# Side-chain swaps in a nanobody against a DUF4936 family protein

The target was a DUF4936 family protein from Burkholderiales.

Target sequence: MSSVVVLVWFRADPARNEECLRSLRALAARIEARFGVRGRFGWRDEPEKNRRTWLESWEPVDAGQESDFVEALGAEAASLGFGELAPGGRFVDVFHWADAAKDAPRCA

Starting nanobody, numbered sequentially along the chain: QLQLVESGGGLVQAGGSLRLSCTASGSYGVMGWFRQGPGKEREFVAVINWSGTTTYYVDSVKGRFTISRDNAKNTLYLQMNSLKSEDTAVYYCAAFPPGRLLKLYWGKGTRVTVSS

The two are predicted to dock like this:
Amino acid sequence: MSSVVVLVWFRADPARNEECLRSLRALAARIEARFGVRGRFGWRDEPEKNRRTWLESWEPVDAGQESDFVEALGAEAASLGFGELAPGGRFVDVFHWADAAKDAPRCA
Amino acid sequence: QLQLVESGGGLVQAGGSLRLSCTASGSYGVMGWFRQGPGKEREFVAVINWSGTTTYYVDSVKGRFTISRDNAKNTLYLQMNSLKSEDTAVYYCAAFPPGRLLKLYWGKGTRVTVSS
């Protein structure tokens, strides 16, 4: 059964960093309870633009269920206020992990 | 290209009922209702997924409001019962367009006024 990682990123106002983190933690709890998918969060800042970019990672997601997962993720986040926290939207990228044993020589 | 047109707003007495409709220009997965009261920020009201199996409501409307959709007509509904003066707001239909951007797009809104 193949799995994917769902990566999400969005731009937000650093003045709302604590609110973003609280809402991301709430989202992670809901998603893990419903799907068994673990959420992790990161960020980077562009201080000269007064802007933070948040990163979400969600795994493992069954490759056959990725569309349903992304739909549910969007609905859950909307209910937690991400329409306002991420006014430019949340961008979704879906990746398969490269199998290190499959992609690299074992006796390299 | 994403077009959302709300209707059904109006003046209603407290305790009354009203049904809002929103017709979308195409098929969209997650749709919802938001509202903006006088002098307030826009707030979440309800959201529904494509199949109707997942719904969320803000606590203040649970038990009184019901979100539903008719996918054959690309139409979203909000049944509002037991209306209160604090429900007075402009109600906005919202949807995610298809693709990898989870950004809510909004209609122009329909005004609901609940008189005491």
């Amino acid at each position: 059964m193949s799995s994917v990682v769902v990566l999400v990123w969005f731009r937000a106002d650093p003045a709302r960093n604590e609110e973003c983190l609280r809402s991301l933690r709430a989202l992670a709890a809901r998603i893990e309870a419903r799907f068994g998918v673990r959420g992790r969060f990161g960020w980077r800042d562009e201080p000269e633009k007064n802007r933070r970019t948040w990163l979400e990672s969600w795994e493992p997601v069954d490759a056959g269920q990725e569309s349903d997962f992304v739909e549910a993720l969007g609905a859950e986040a909307a209910s937690l206020g991400f329409g306002e926290l991420a006014p430019g939207g949340r961008f979704v990228d879906v990746f398969h992990w490269a199998d290190a044993a499959k992609d690299a020589p074992r006796c390299a | 290209q994403l077009q959302l047109v709300e209707s059904g707003g109006g003046l209603v007495q407290a305790g009354g009922s009203l049904r809002l409709s929103c017709t979308a220009s195409g098929s969209y997965g997650v749709m919802g209702w938001f509202r903006q009261g006088p002098g307030k920020e826009r707030e979440f009201v309800a959201v529904i997924n494509w199949s109707g199996t997942t719904t969320y409501y803000v606590d203040s409307v649970k038990g009184r409001f019901t979100i539903s959709r008719d996918n054959a007509k690309n139409t979203l509904y909000l049944q509002m019962n037991s209306l209160k003066s604090e429900d007075t707001a402009v109600y906005y239909c919202a949807a995610f367009p298809p693709g990898r951007l989870l950004k809510l797009y909004w209609g122009k809104g329909t005004r609901v006024t609940v008189s005491s």

Nothing here was measured; all structures and outcomes were computed predictions.

## Step 1. Positions 30 and 104

For the binder swaps valine 30 to lysine and leucine 104 to glutamine, the predicted outcome was a large loss of binding. Val30 had rested against target Glu71 and Ala75, while Leu104 had only grazed target Ala78 and Gly83. The variant could not be placed reliably, and neither swap could be blamed alone. The starting design remained the incumbent, the best so far.

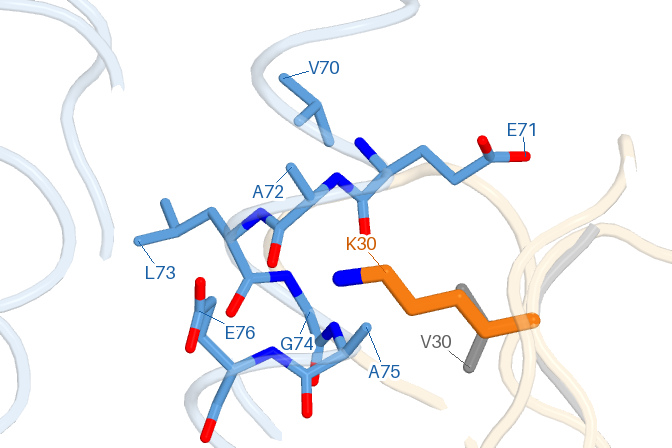
Valine 30 to lysine, overlaid on the earlier pose near target Glu71 and Ala75, with the old side chain gray, the new one orange and target residues blue. Throughout, dashed lines are the polar contacts of just the one model drawn; only those that persist from model to model count as bonds in the text.

## Step 2. Positions 102 and 103

Swapping leucine 102 to threonine and lysine 103 to asparagine left the modelled hold far looser than the incumbent's. Leu102 had lain against target Arg90 and Val92, its backbone hydrogen-bonded to that of Arg90, and Lys103 had covered target Gly88 and Gly89. No dependable arrangement emerged, perhaps because the shorter polar side chains offered less packing surface. The pair was discarded.

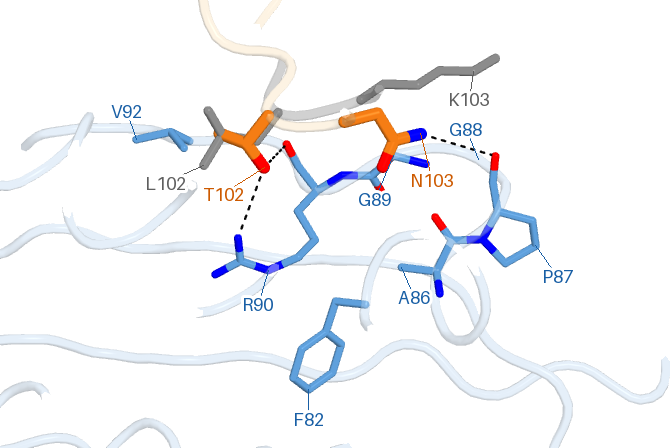
Leucine 102 to threonine and lysine 103 to asparagine, beside target Gly88, Gly89, Arg90 and Val92.

## Step 3. Position 50

The tryptophan 50 to arginine variant showed greatly improved predicted binding and became the incumbent. Both residues merely brushed target Glu71, so the contacts did not explain the gain. A positive charge may have suited that acidic neighbor better than a bulky ring.

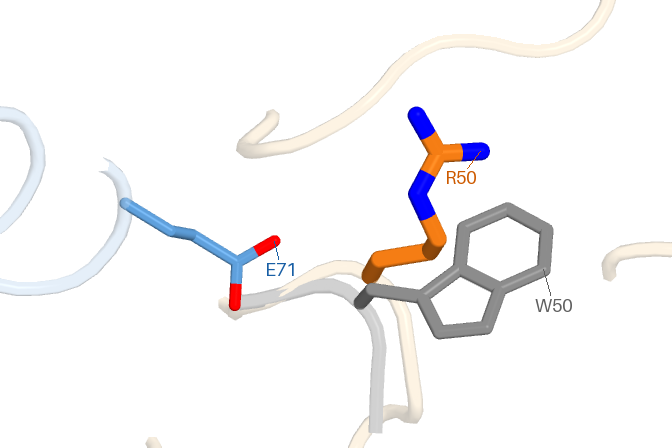
Tryptophan 50 to arginine, beside target Glu71.

## Step 4. Positions 100 and 102

Swapping arginine 100 to valine and leucine 102 to isoleucine was expected to weaken binding sharply, and the incumbent stayed. Arg100 had formed a salt bridge with target Glu66, a backbone hydrogen bond with Val92, and packing contacts with Val92 and Val94. Leu102 had fitted against target Gly74, Arg90 and Val92. The variant's placement was uncertain, and the two effects could not be separated.

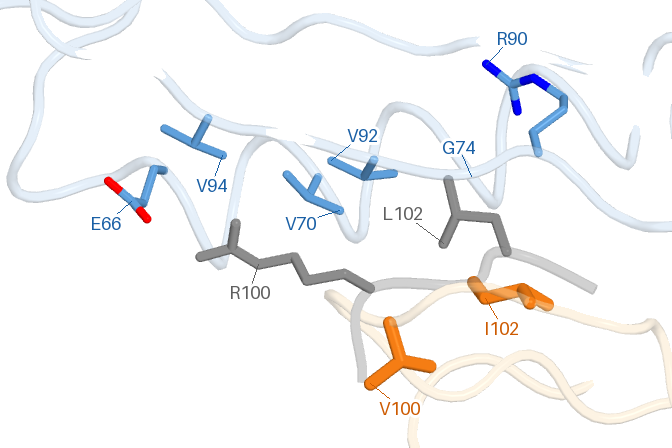
Arginine 100 to valine and leucine 102 to isoleucine, overlaid on the earlier pose near target Glu66, Arg90 and Val92.

## Step 5. Position 102

Leucine 102 to valine was predicted to reduce affinity greatly relative to the incumbent. Leucine's fit against target Gly74, Arg90 and Val92 gave way to an ill-defined complex. Valine is also hydrophobic, but shorter and branched nearer the backbone, suggesting that reach and shape mattered.

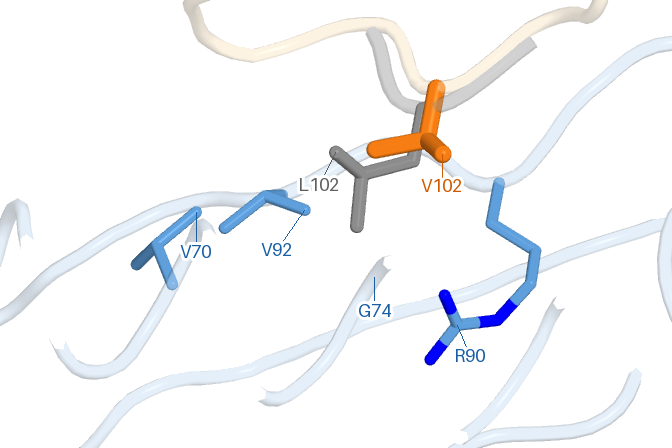
Leucine 102 to valine, among target Val70, Gly74, Arg90 and Val92.

## Step 6. Position 102

For leucine 102 to threonine alone, the computed change in binding was a large decrease. No trustworthy contacts replaced leucine's, plausibly because threonine combines valine's short, branched shape with a hydroxyl that is costly to bury. This swap, part of step 2, was thus damaging even with binder Lys103 intact, and it was dropped.

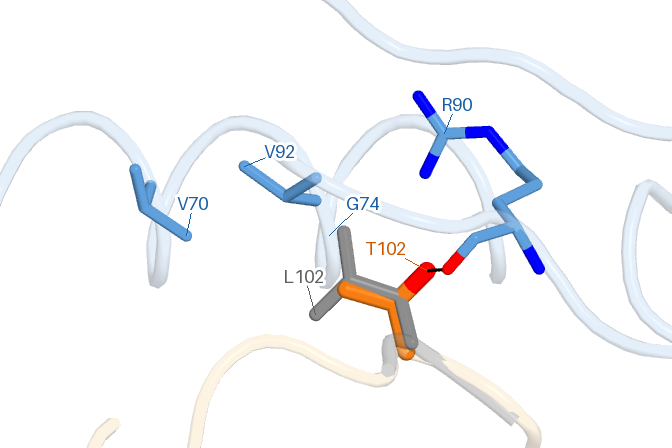
Leucine 102 to threonine, among target Val70, Gly74, Arg90 and Val92.

## Step 7. Position 101

The predicted outcome of leucine 101 to asparagine was a loss of binding, so the incumbent stood. Leu101 had touched target Gly89 and Phe91, whereas asparagine reached only Phe91. A polar amide probably covered this patch less well than a hydrocarbon chain.

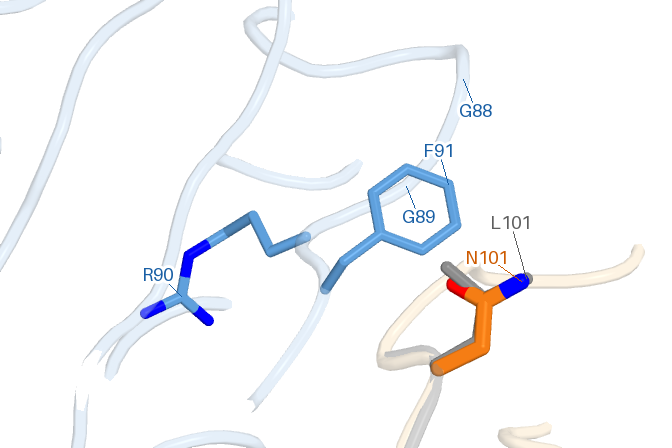
Leucine 101 to asparagine, beside target Gly89 and Phe91.

## Step 8. Positions 56 and 100

Swapping tyrosine 56 to aspartate and arginine 100 to asparagine left the modelled grip much looser than the incumbent's. Tyr56 had hydrogen-bonded to target Arg34 and Glu76 and leaned on Ala75 and Glu76; aspartate instead brought a negative charge close to Glu76. Asn100 kept the backbone bond to target Val92 but lost arginine's packing and its salt bridge to target Glu66.

The bridge from binder Glu41 to target Arg16 also disappeared. Repulsion and lost contacts may both have contributed.

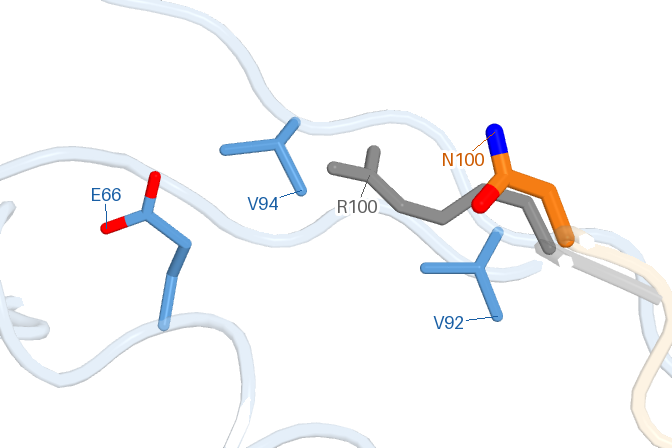
Arginine 100 to asparagine, beside target Glu66, Val92 and Val94.

## Step 9. Position 100

The arginine 100 to tyrosine variant showed improved predicted binding and became the incumbent. Tyrosine replaced the salt bridge to target Glu66 with a hydrogen bond, still packed against target Val92 and Val94, and reached Val70 as well. The ring's coverage of these valines apparently outweighed losing the backbone bond to Val92 and binder Leu101's contact with target Gly89.

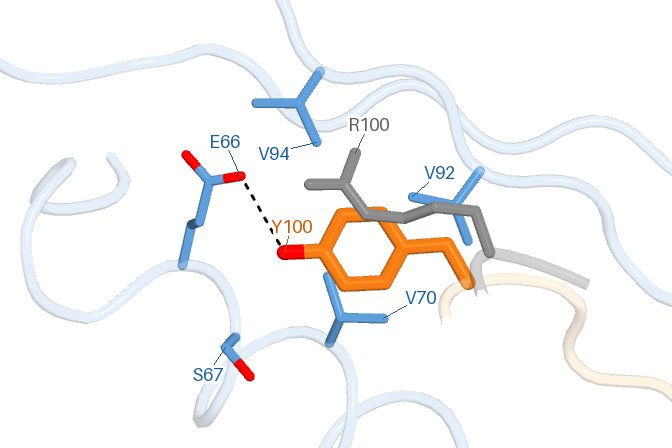
Arginine 100 to tyrosine, among target Glu66, Val70, Val92 and Val94.

## Step 10. Positions 28 and 54

Swapping tyrosine 28 to threonine and threonine 54 to aspartate was expected to strengthen binding, and both swaps entered the incumbent. Position 28 had no persistent target contact before or after. Thr54 had skimmed target Arg34, whereas Asp54 formed a salt bridge with it. Binder Asn49 also gained a hydrogen bond and packing with target Glu71. The charge pair offered a plausible explanation, although neither swap was tested alone.

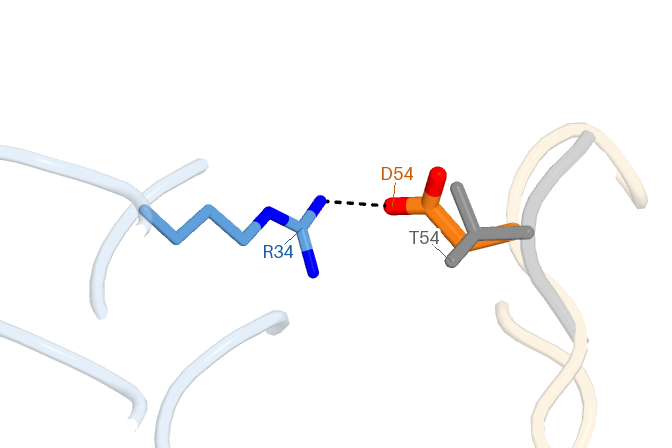
Threonine 54 to aspartate, beside target Arg34.

## Step 11. Position 102

Leucine 102 to alanine was predicted to reduce affinity severely and was rejected. The variant had no convincing placement, presumably because a lone methyl group could not fill leucine's space against target Gly74, Arg90 and Val92.

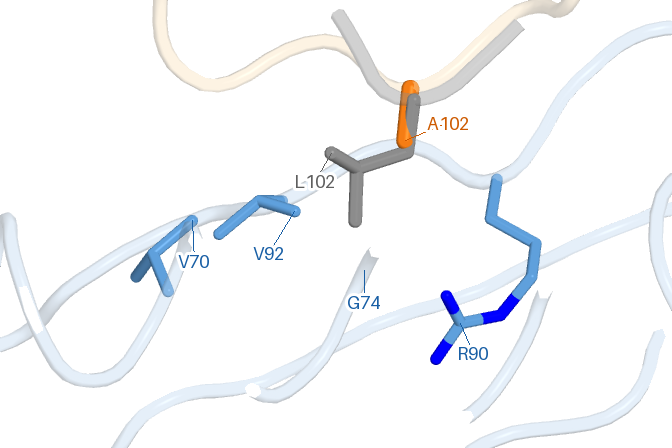
Leucine 102 to alanine, among target Val70, Gly74, Arg90 and Val92.

## Step 12. Positions 49 and 100

For asparagine 49 to threonine with tyrosine 100 to arginine, computed binding decreased, and the incumbent stayed. Thr49 still touched target Glu71 but lacked asparagine's hydrogen bond. Arg100 recovered the salt bridge to target Glu66 and the backbone bond to Val92, but surrendered tyrosine's packing against Glu66, Ser67, Val70 and Val94.

Binder Leu101 regained target Gly89, while binder Val30 and Leu102 lost target Glu71 and Gly74, respectively. The result agreed with step 9 but left the share of position 49 unknown.

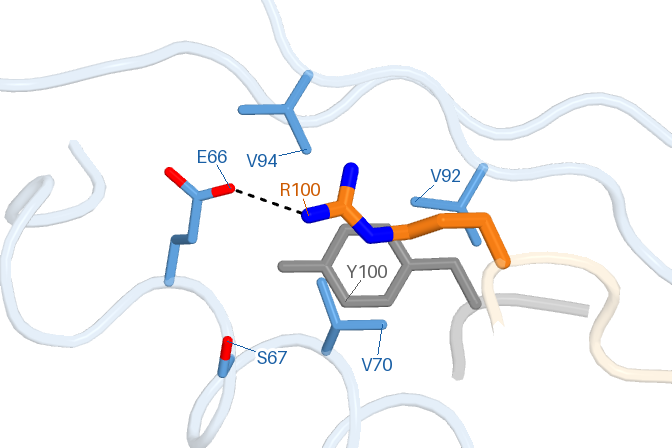
Tyrosine 100 to arginine, among target Glu66, Ser67, Val70, Val92 and Val94.

## Step 13. Position 102

Leucine 102 to tryptophan left the predicted hold far looser than the incumbent's. Tryptophan kept leucine's contacts and added target Val70 and Leu73, while binder Phe96 and Leu104 gained target Ala78 and Gly83, respectively. Binder Val30 lost target Glu71, and binder Tyr100 lost target Ser67. These changes did not readily explain so large a decline, though the bulky ring may have strained the fit.

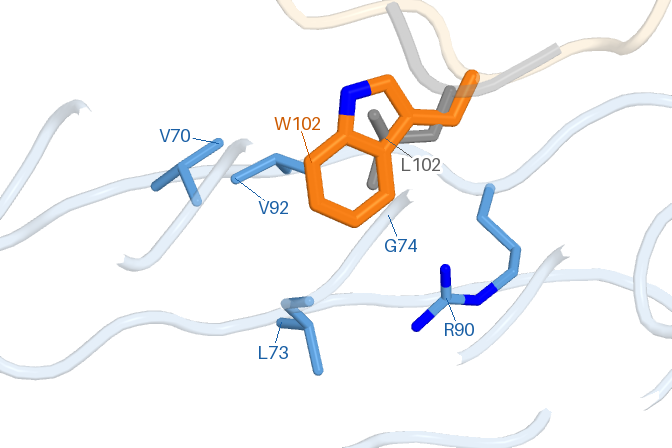
Leucine 102 to tryptophan, among target Val70, Leu73, Gly74, Arg90 and Val92.

## Step 14. Position 47

The valine 47 to phenylalanine variant showed reduced predicted binding and was set aside. Both side chains met target Ala75, but binder Tyr56 lost its contact there, and binder Asn49 lost its hydrogen bond and packing with target Glu71. The larger ring may have displaced these neighbors.

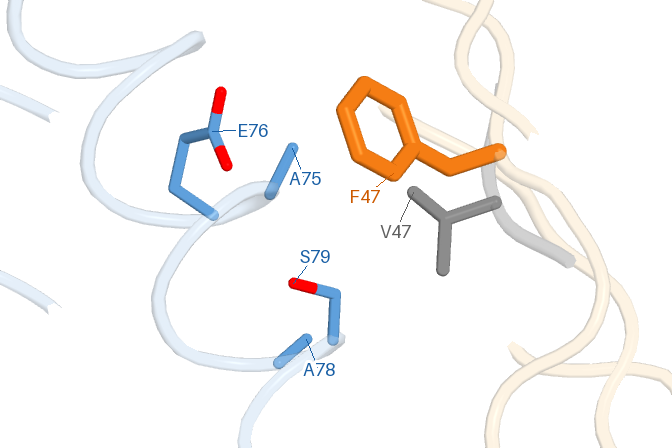
Valine 47 to phenylalanine, beside target Ala75, Glu76, Ala78 and Ser79.

## Step 15. Position 102

Leucine 102 to glutamate was expected to weaken binding greatly, and the incumbent remained. No reliable complex emerged. A carboxylate was probably costly to bury where leucine had packed against target Gly74 and Val92, even with target Arg90 nearby.

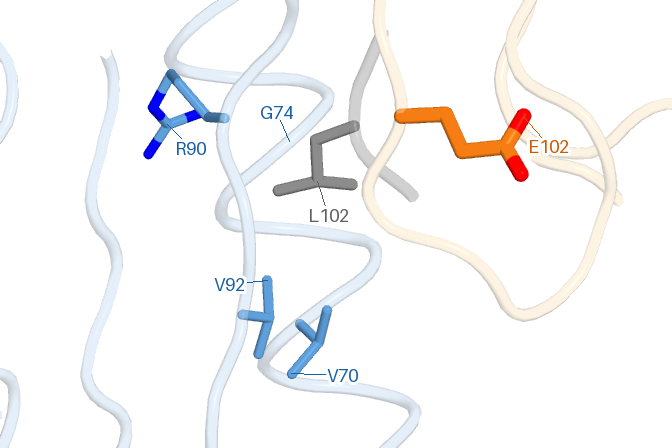
Leucine 102 to glutamate, overlaid on the earlier pose near target Gly74, Arg90 and Val92.

## Step 16. Position 100

For tyrosine 100 to isoleucine, computed binding fell steeply, and tyrosine was retained. Isoleucine touched only target Val92, giving up the hydrogen bond to Glu66 and the rest of the ring's packing, although binder Leu102 gained target Val70. Hydrophobicity without tyrosine's reach and polar tip seemed insufficient.

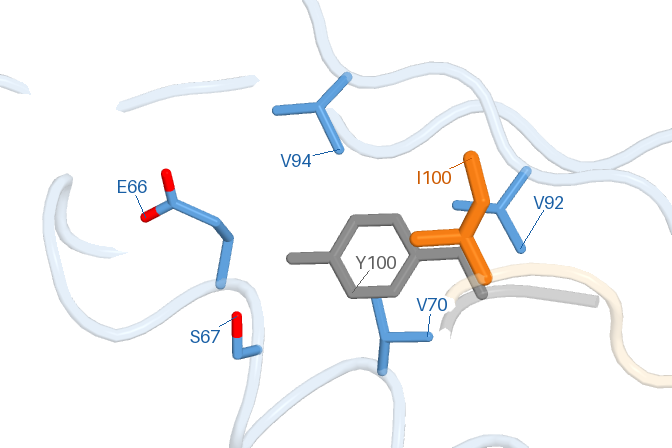
Tyrosine 100 to isoleucine, among target Glu66, Ser67, Val70, Val92 and Val94.

## What the predictions favored

The best design carried tyrosine 28 to threonine, tryptophan 50 to arginine, threonine 54 to aspartate and arginine 100 to tyrosine. Its interface was confidently modelled, and its predicted binding was far better than that of the start.

Final sequence: QLQLVESGGGLVQAGGSLRLSCTASGSTGVMGWFRQGPGKEREFVAVINRSGTDTYYVDSVKGRFTISRDNAKNTLYLQMNSLKSEDTAVYYCAAFPPGYLLKLYWGKGTRVTVSS

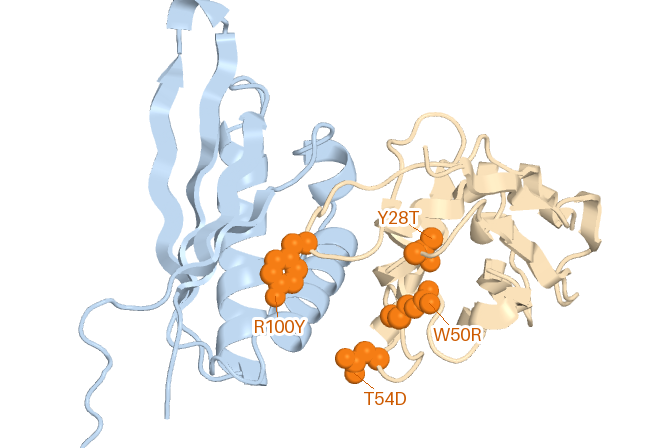
The final complex, with the target pale blue, the binder pale orange and side chains that differ from the start as orange spheres.

The predictions favored leucine at binder position 102, against target Gly74, Arg90 and Val92; smaller, polar, acidic and bulkier replacements all fared much worse. At position 100 they favored tyrosine, which spanned the target's valines and hydrogen-bonded to its Glu66. Hydrophobic Leu101 and compact Val47 outperformed the one alternative tried at each.

On less direct evidence, they favored polar binder residues matched to the target's helices: Asp54 and Tyr56 at target Arg34, and Asn49 and Arg50 near target Glu71. They argued against a short side chain at position 100, extra bulk at 47 or 102 and, tentatively, a negative charge beside target Glu76.